# Fitting an antibody to a Solanaceae cystatin domain-containing protein

The surface this antibody Fv covers on its target, a cystatin domain-containing protein from Solanaceae, spans strands, helices and loops, with charged side chains scattered among hydrophobic ones.

Target sequence: MSDINPFSPEKKPNSAEEQSLWNRHLPRKYLKGEVMWNDDDFMPKDAKKEYIDVFRASYVLYFRQICESDGFDVDIYPGDAKAAIYTPYLEFEKEADMLMELSKHAIDDYNNVETNVHKYKVSSIEKVNYISTESCREYFITIKVDNLTLRTPLQTFQIHAYKGPHGENVVVLCRRKT

Starting antibody: VH: QVQLQESGPGLVKPSETLSLTCTVSGFSLNDYLWHWVRQAPGKGLEWLGVIPVSGPPRYNTPFTSRLTISVDTSKNQFSLKLSSVTAADTAVYYCARSGTTSIDHWGQGTLVTVSS VL: EIVLTQSPDFQSVTPKEKVTITCRASQSVLFFLHWYQQKPDQSPKLLIKHASWLLSGIPSRFSGSGSGTDFTLTINSLEAEDAATYYCQQYNFGLWTFGQGTKLEIK

Backbone model:
């Protein structure tokens, strides 16, 4: 099993598989927010010395993914530090009905754009990230859709959405992933 | 290259409606957020509102009663209407684009003067 | 409503100096804080997103730091072309807000 040190400029992960392998080096507790974080050092407060390079590397890769994907890709999560704002929703199935409702609403609106000649149907939710404030969450939902017009292979859409203060569906952005 | 170009009258009478259009080239409107931002002479940037193509616009709170942002996807354009204008609405108006939270492309801006 | 307060409002600076501009949010914006440069008679230009991510093509003398409420833009070894007004901008719950701006002049 290879140990990649992403603080080396020449050894950055270059695939989703390599990034996923990076996450496997961290004990589960660091990914679930079960430890205190020291955000100045980009690591858990009582991190063992053997994990220091992994935590620093995880944060660098995490931040790069966030910035390059506008929050939709979080394959490497350094833990519940304040700086790790986009959080992978690993248990999103607990809210699957609500997330599917947001997704269907976004795709229905997308289909109703007059110049769109294709009609899409939500097939599945692939992954979900969220950001939290003290009062609400905003979701970053990656979905697969069927193109009902062309009947082509599944396409990917990215949806930024949340529930409004009165429970309404609010879609900030719905876009095709290119 | 993404290019955004504002167009519309440079002079508007008080109490009338300020109307501007942004023409977008190089990208489809569907995949981004489209903003209007203004800047009064000698003052800072003021965010007015945003619209996704596939949903309702969102406005800065002071403008919710006067501002309308709309999209015409067939022309690859989006528009601003600000009703009941006063001299305080004299500004350079920018159209702009964002992915989600940062504004990464800006038009050249167009000065609109509200005067009798 | 989140208010962004920049400091200083204005600074006269000498080339090659290190310049620091601050932005303080009235409540936490996490790292949804972005920096823009606006040269005289030009449109704003995004320099830094998410507090510290320098966009491609922006000189490495620019850097950003901070999270939560306190943010800093640093120009390490100022150049004459950096004379401009700098704005911070935040996103929170469907709203975008700009700071009042910081004007840098070469002297």
């Amino acid at each position: 099993m290879s140990d990649i040190n992403p603080f080396s400029p020449e050894k950055k992960p270059n695939s989703a598989e390599e990034q996923s392998l990076w996450n496997r080096h961290l004990p589960r507790k660091y990914l679930k927010g079960e430890v205190m974080w020291n955000d100045d050092d980009f690591m858990p407060k009582d991190a063992k010395k053997e994990y220091i390079d992994v935590f620093r590397a995880s944060y660098v890769l995490y931040f790069r993914q966030i910035c390059e994907s506008d929050g939709f890709d979080v394959d490497i999560y350094p833990g519940d530090a304040k700086a790790a704002i986009y959080t992978p929703y690993l248990e999103f199935e607990k809210e699957a009905d609500m997330l599917m409702e947001l997704s269907k609403h976004a795709i229905d609106d997308y289909n109703n754009v007059e110049t769109n000649v294709h009609k899409y149907k939500v097939s599945s939710i692939e992954k979900v990230n969220y950001i939290s404030t003290e009062s609400c969450r905003e979701y970053f939902i990656t979905i697969k859709v069927d193109n009902l017009t062309l009947r082509t292979p599944l396409q990917t859409f990215q949806i930024h959405a949340y529930k409004g203060p009165h429970g309404e569906n609010v879609v900030v952005l719905c876009r095709r992933k290119t | 290259q993404v290019q955004l170009q504002e167009s519309g009258p440079g002079l508007v009478k008080p109490s009338e409606t300020l109307s501007l259009t942004c023409t977008v080239s190089g990208f489809s409107l569907n995949d981004y957020l489209w903003h209007w931002v203004r800047q009064a002479p000698g003052k800072g940037l003021e965010w007015l509102g945003v619209i996704p193509v596939s949903g309702p616009p969102r406005y800065n709170t002071p403008f919710t009663s006067r501002l309308t942002i709309s999209v015409d996807t067939s022309k690859n354009q989006f528009s601003l209407k600000l009703s009941s204008v006063t001299a305080a609405d004299t500004a350079v108006y920018y159209c702009a684009r964002s992915g989600t939270t940062s504004i990464d492309h800006w038009g050249q801006g167009t000065l609109v003067t509200v005067s009798s | 409503e989140i208010v962004l307060t920049q400091s200083p409002d204005f600074q006269s600076v000498t080339p090659k100096e290190k310049v620091t501009i601050t932005c303080r949010a009235s409540q936490s914006v996490l790292f949804f804080l972005h920096w823009y440069q606006q040269k005289p008679d030009q449109s704003p230009k995004l320099l830094i997103k998410h507090a510290s991510w320098l966009l491609s093509g922006i000189p490495s003398r620019f850097s950003g730091s901070g999270s939560g409420t306190d943010f800093t833009l640093t120009i390490n070894s100022l150049e004459a072309e950096d004379a401009a007004t700098y704005y911070c901008q935040q996103y929170n719950f469907g709203l975008w807000t700009f700071g009042q701006g910081t004007k840098l002049e070469i002297k």

Every structure here is predicted, and every binding outcome is inferred from those predictions rather than measured. Antibody residues are marked heavy or light and numbered sequentially along each chain; all other residues belong to the target. Each candidate is made from, and compared with, the best design so far, called the parent sequence.

## CDR-H1 and the light-chain loops

Candidate 1. What do heavy N30W and Y32W do in CDR-H1?

Result: The modelled interaction is about the same, so neither is kept. Heavy Trp30 trades a hydrogen bond to target Asn116 for packing against Tyr110, Val113 and Asn116, perhaps an even exchange. Heavy position 32 stays peripheral.

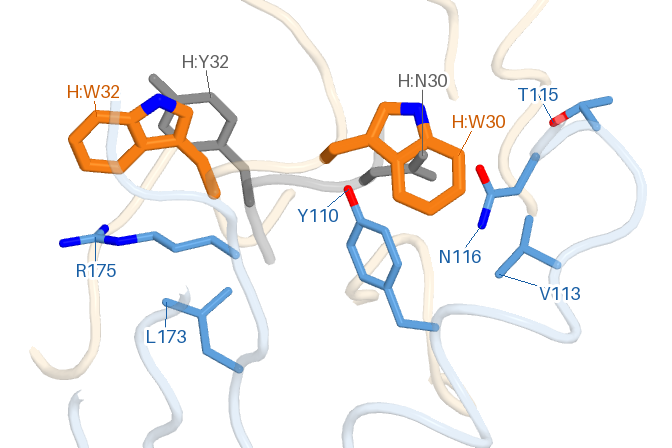
Heavy N30W and Y32W near Tyr110, Asn116 and Leu173, with old side chains gray, new ones orange and target residues blue. Dashes in these pictures mark polar contacts in a single prediction; the text goes by what most predictions agree on, which may be fewer bonds.

Candidate 2. How does heavy L33F fare alongside light Y91S in CDR-L3?

Result: The modelled interaction gets far weaker, and both are dropped. In the parent sequence, heavy Leu33 rests on target Val172 and Leu173, while light Tyr91 hydrogen-bonds to Glu138 and lies against His160. The candidate cannot be placed reliably, so its contacts offer no explanation.

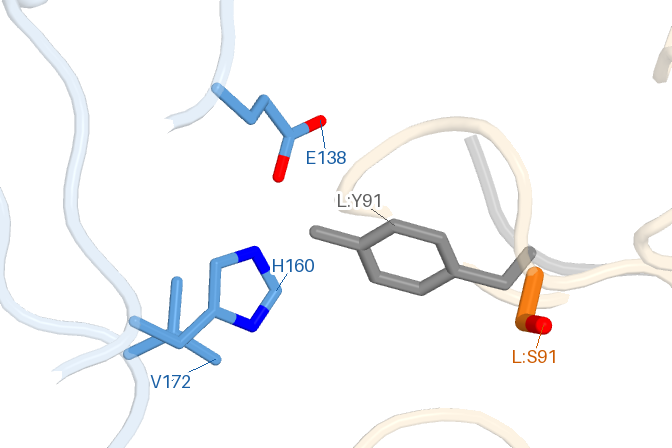
Light Y91S, overlaid on the parent's pose, beside target Glu138 and His160.

Candidate 3. What follows from light F31I in CDR-L1 and light F93M in CDR-L3?

Result: The pair strengthens the modelled interaction and enters the parent sequence. Light Ile31 keeps target Ala83 and Ile85 but gives up Phe63 and Tyr86. Light Met93 retains packing on Cys136 and Tyr162 and a backbone hydrogen bond to Glu138, adding another to Tyr162. Its flexibility may help the backbone settle, though either mutation could be responsible.

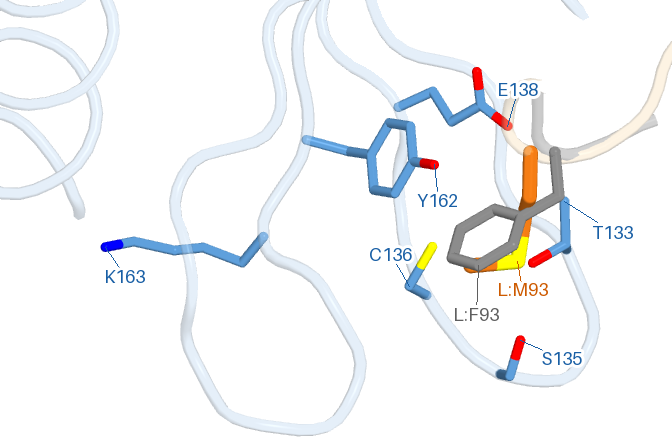
Light F93M beside target Cys136, Glu138 and Tyr162.

Candidate 4. What if heavy L33A accompanies the reversal light M93F?

Result: Predicted strength hardly moves, and the parent sequence stands. Heavy Ala33 only grazes target Val172, and light Phe93 packs against Glu138 but lacks both backbone hydrogen bonds. Heavy Asn30 gains contact with Tyr110, which may offset the losses.

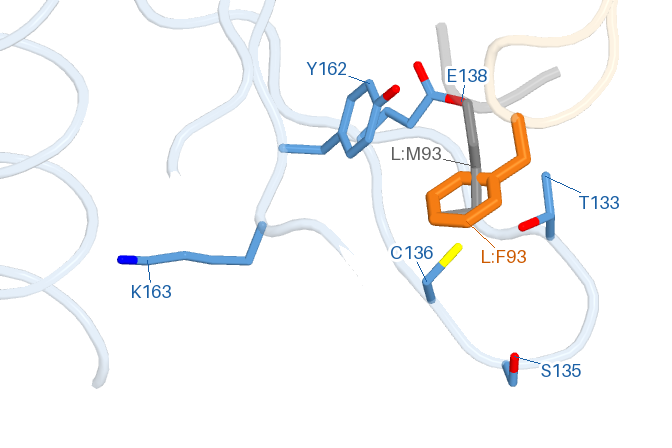
Light M93F among target Cys136, Glu138 and Tyr162.

Candidate 5. How do heavy S54T in CDR-H2 and light F32G in CDR-L1 behave?

Result: The modelled interaction holds level; neither is carried forward. Heavy Thr54 keeps serine's contacts with target Asp109 and Tyr110. Light Gly32 loses the ring's packing on Ile85, Tyr86 and Ile131, and heavy Asp31 loses its salt bridge to Arg176. New contacts from light His50 and heavy Thr100 may compensate.

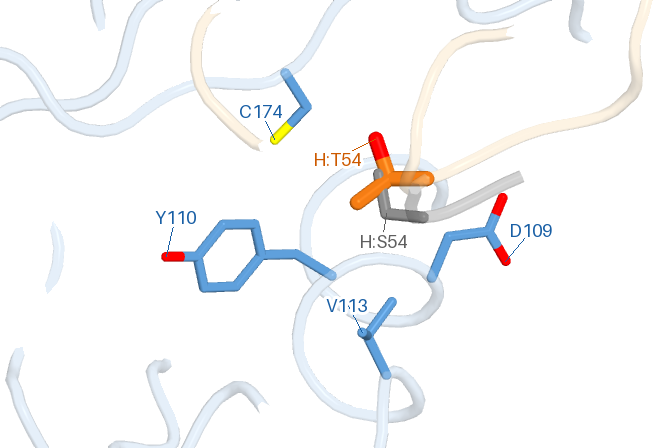
Heavy S54T next to target Asp109 and Tyr110.

## CDR-L2, CDR-H2 and CDR-H1

Candidate 6. What comes of heavy L33W with light W53F in CDR-L2?

Result: A far weaker modelled interaction rules out the pair. Light Trp53 had covered the target's helical Phe63, Arg64 and Cys67; now no dependable pose emerges. Both candidates with an aromatic at heavy 33 behave this way, suggesting limited room by Val172 and Leu173, although neither isolates that mutation.

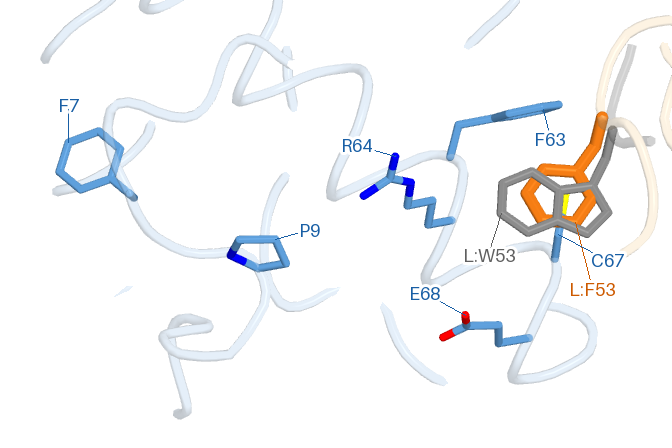
Light W53F with target Phe63, Arg64 and Cys67.

Candidate 7. What does heavy G55M do in CDR-H2?

Result: It makes the modelled interaction much weaker and is discarded. Glycine had no stable contact, whereas methionine reaches target Ala106, Asp109 and Val171. However, heavy Asp31 loses its hydrogen bond to the Arg176 backbone, and light Phe32 loses Ile85. The loop may need glycine's small size or backbone freedom.

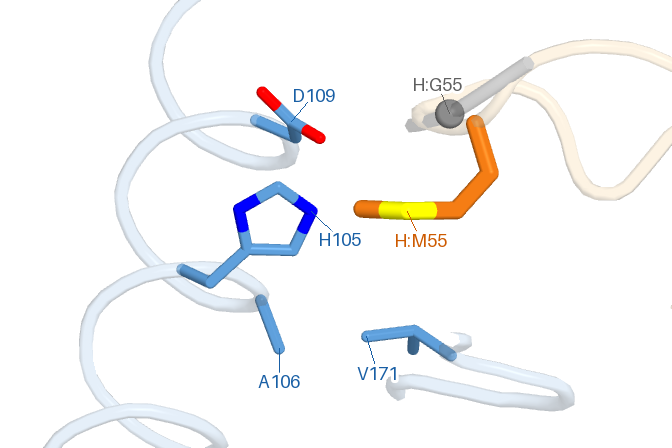
Heavy G55M near target Ala106, Asp109 and Val171.

Candidate 8. Where do heavy N30S and P52L lead?

Result: The modelled interaction gets stronger, and both join the parent sequence. Both positions had only marginal contacts. Heavy Ser30 now meets target Tyr110 and hydrogen-bonds to Asn116, while heavy Leu52 takes over packing on Leu173 from heavy Leu33. A compact polar group and a longer hydrophobic one plausibly suit these partners, but their contributions cannot be separated.

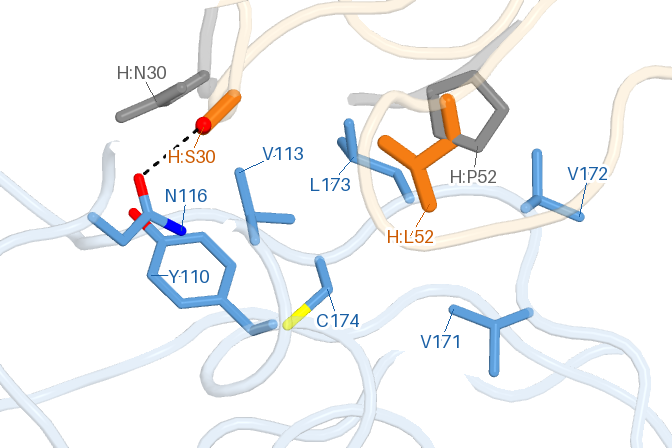
Heavy N30S and P52L with target Tyr110, Asn116 and Leu173.

Candidate 9. What happens when heavy Y32F removes a hydroxyl?

Result: Little changes in the modelled interaction, so tyrosine stays. Either ring merely brushes target Leu173, suggesting that the hydroxyl contributes little.

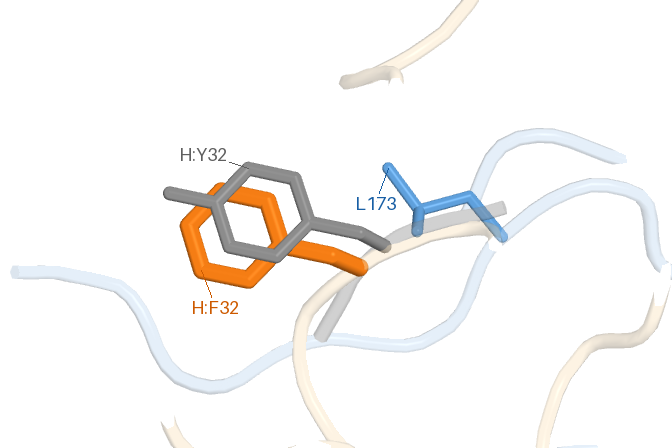
Heavy Y32F beside target Leu173.

## CDR-L3 and CDR-H3

Candidate 10. How does light Y91S fare alone?

Result: Modelled strength is roughly unchanged, and the parent sequence remains. Serine gives up target Glu138 and His160, and light Met93 loses both backbone hydrogen bonds. New packing by heavy Leu52 on Val171 and heavy Thr100 on His160 and Leu173 may balance this. That points to heavy L33F as the likelier problem in candidate 2, though the background differs.

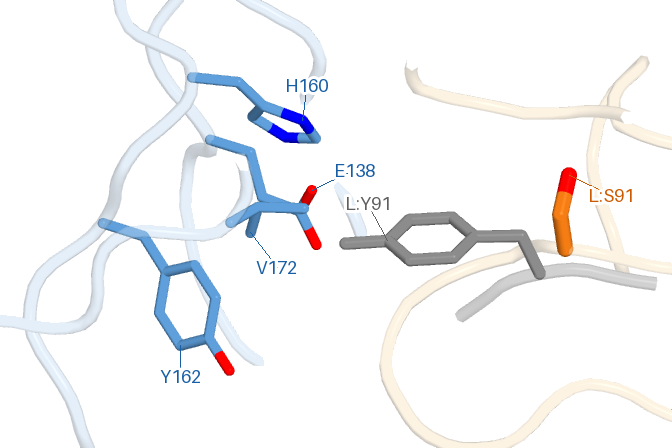
Light Y91S near target Glu138, His160 and Tyr162.

Candidate 11. What is the effect of heavy T100P in CDR-H3?

Result: The modelled interaction weakens, so threonine is retained. Proline packs against target Asp70 and Leu173, which threonine only skimmed, but light Met93 loses its backbone hydrogen bond to Glu138. Proline's rigidity may disturb the wider fit.

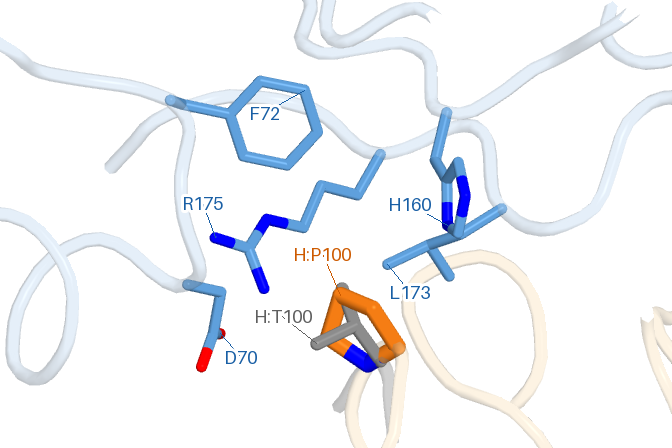
Heavy T100P among target Asp70, His160 and Leu173.

Candidate 12. What about light G94E in CDR-L3?

Result: Predicted binding is far weaker, and glycine stays. It had lightly touched target Tyr162; the glutamate version has no trustworthy placement. Added bulk, charge or backbone strain could each be the cause.

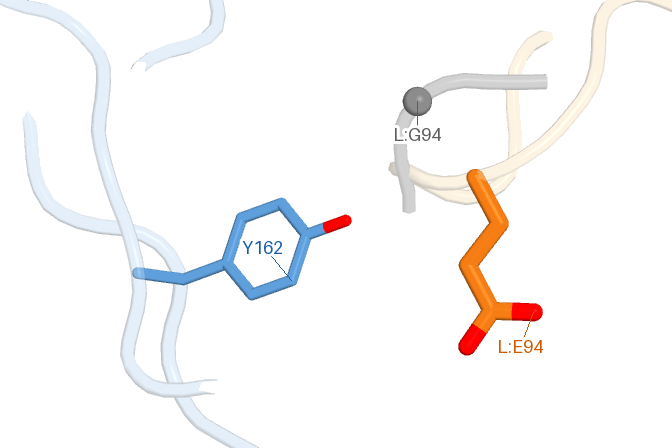
Light G94E, overlaid on the parent's pose, beside target Tyr162.

## CDR-L1 and the heavy-chain loops

Candidate 13. How do heavy S54R and light L30G work out?

Result: Together they weaken the modelled interaction and are set aside. Heavy Arg54 keeps target Asp109 but exchanges Tyr110 for Asn112 and Val113. Light Gly30 largely loses Ile85, and framework residue heavy Thr73 loses its hydrogen bond to Thr115. Either arginine's bulk or the missing leucine could be responsible.

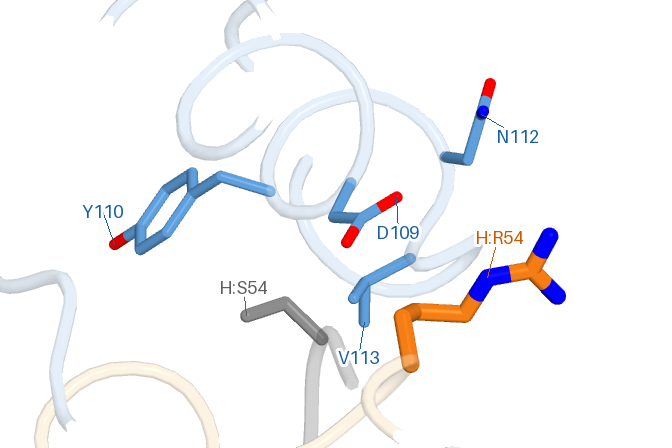
Heavy S54R with target Asp109, Tyr110, Asn112 and Val113.

Candidate 14. What does light F32L do?

Result: A stronger modelled interaction carries it into the parent sequence. Leucine keeps target Tyr86 and swaps Ile131 for Ile85. Neighbouring light Ile31 gains Phe63 and Ala83, and heavy Thr100 gains Asp70. A smaller hydrophobic side chain may let CDR-L1 sit more snugly on this nonpolar patch.

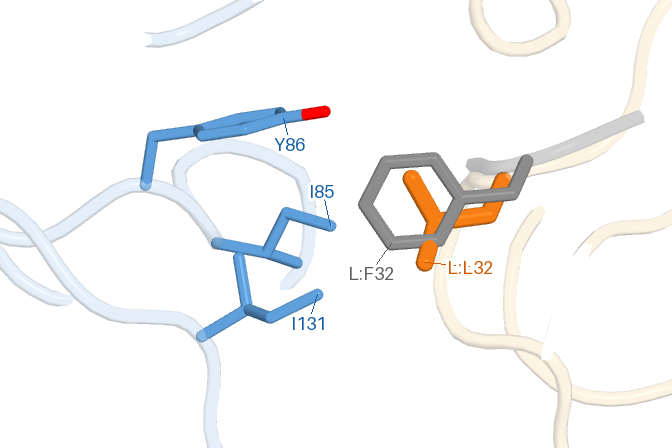
Light F32L beside target Ile85, Tyr86 and Ile131.

Candidate 15. What if heavy S54R is paired with heavy S30Y?

Result: The modelled interaction comes out weaker; both serines remain. Heavy Tyr30 shifts from target Tyr110 to Val113, and heavy Arg54 leaves Asp109 for Val113 while keeping Tyr110. Two large side chains may crowd this area. Arginine forms no salt bridge with Asp109 in either candidate containing it, though it is never tested alone.

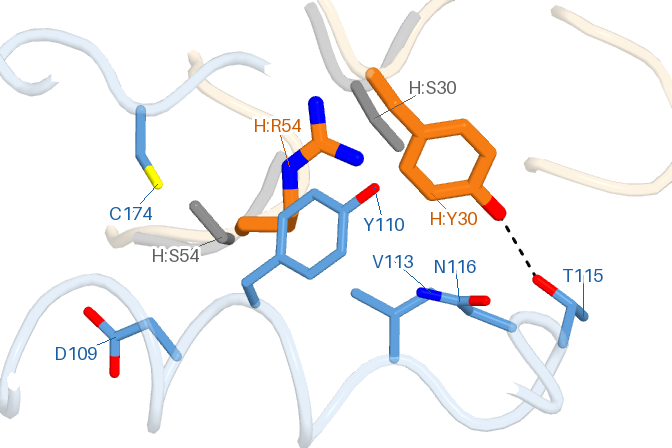
Heavy S54R and S30Y near target Asp109, Tyr110 and Val113.

Candidate 16. What follows from heavy D31Y in CDR-H1 and heavy G99K in CDR-H3?

Result: The modelled interaction gets weaker, and neither is adopted. Heavy Asp31 had a salt bridge to target Arg176 and hydrogen bonds to Tyr110 and the Arg176 backbone; tyrosine makes only glancing contacts. Heavy Lys99 reaches Asp70 without a salt bridge, while heavy Thr100 loses that contact. The lost polar network is a plausible cause, but is not isolated.

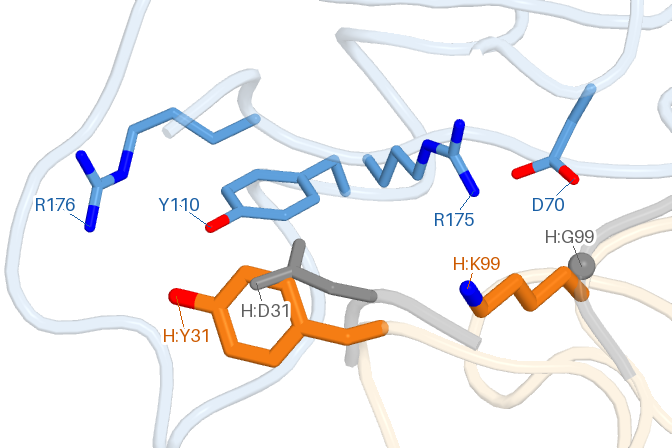
Heavy D31Y and G99K with target Asp70, Tyr110, Arg175 and Arg176.

## The whole interface

Candidate 14 is the best design, with a modelled interaction far stronger than at the start and a confidently predicted interface. It carries heavy N30S and P52L and light F31I, F32L and F93M.

Final antibody: VH: QVQLQESGPGLVKPSETLSLTCTVSGFSLSDYLWHWVRQAPGKGLEWLGVILVSGPPRYNTPFTSRLTISVDTSKNQFSLKLSSVTAADTAVYYCARSGTTSIDHWGQGTLVTVSS VL: EIVLTQSPDFQSVTPKEKVTITCRASQSVLILLHWYQQKPDQSPKLLIKHASWLLSGIPSRFSGSGSGTDFTLTINSLEAEDAATYYCQQYNMGLWTFGQGTKLEIK

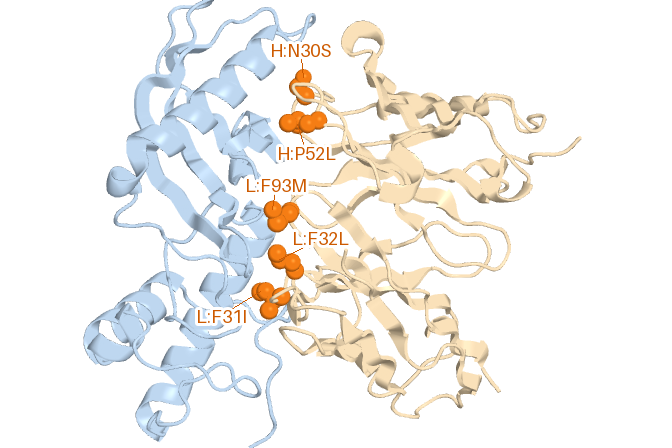
The final complex, with the target pale blue, the binder pale orange and side chains that differ from the start as orange spheres.

On the light chain, the predictions favor aliphatic side chains at 30 to 32 over target Ile85 and its neighbours, with light Trp53 covering the Phe63 helix. Light Tyr91 and Met93 supply hydrogen bonds around Glu138 and Tyr162, though neither appears indispensable.

On the heavy chain, they favor small polar residues at 30 and 54 beside target Tyr110, leucine at 52 against Leu173, and aspartate at 31 facing Arg176. They argue against methionine at heavy 55 and glutamate at light 94, both best left as glycine, and against proline at heavy 100. Less certainly, because the mutations come in pairs, they disfavor aromatics at heavy 33 and arginine at heavy 54. Across this surface, a close fit by modestly sized side chains appears to count for more than added bulk.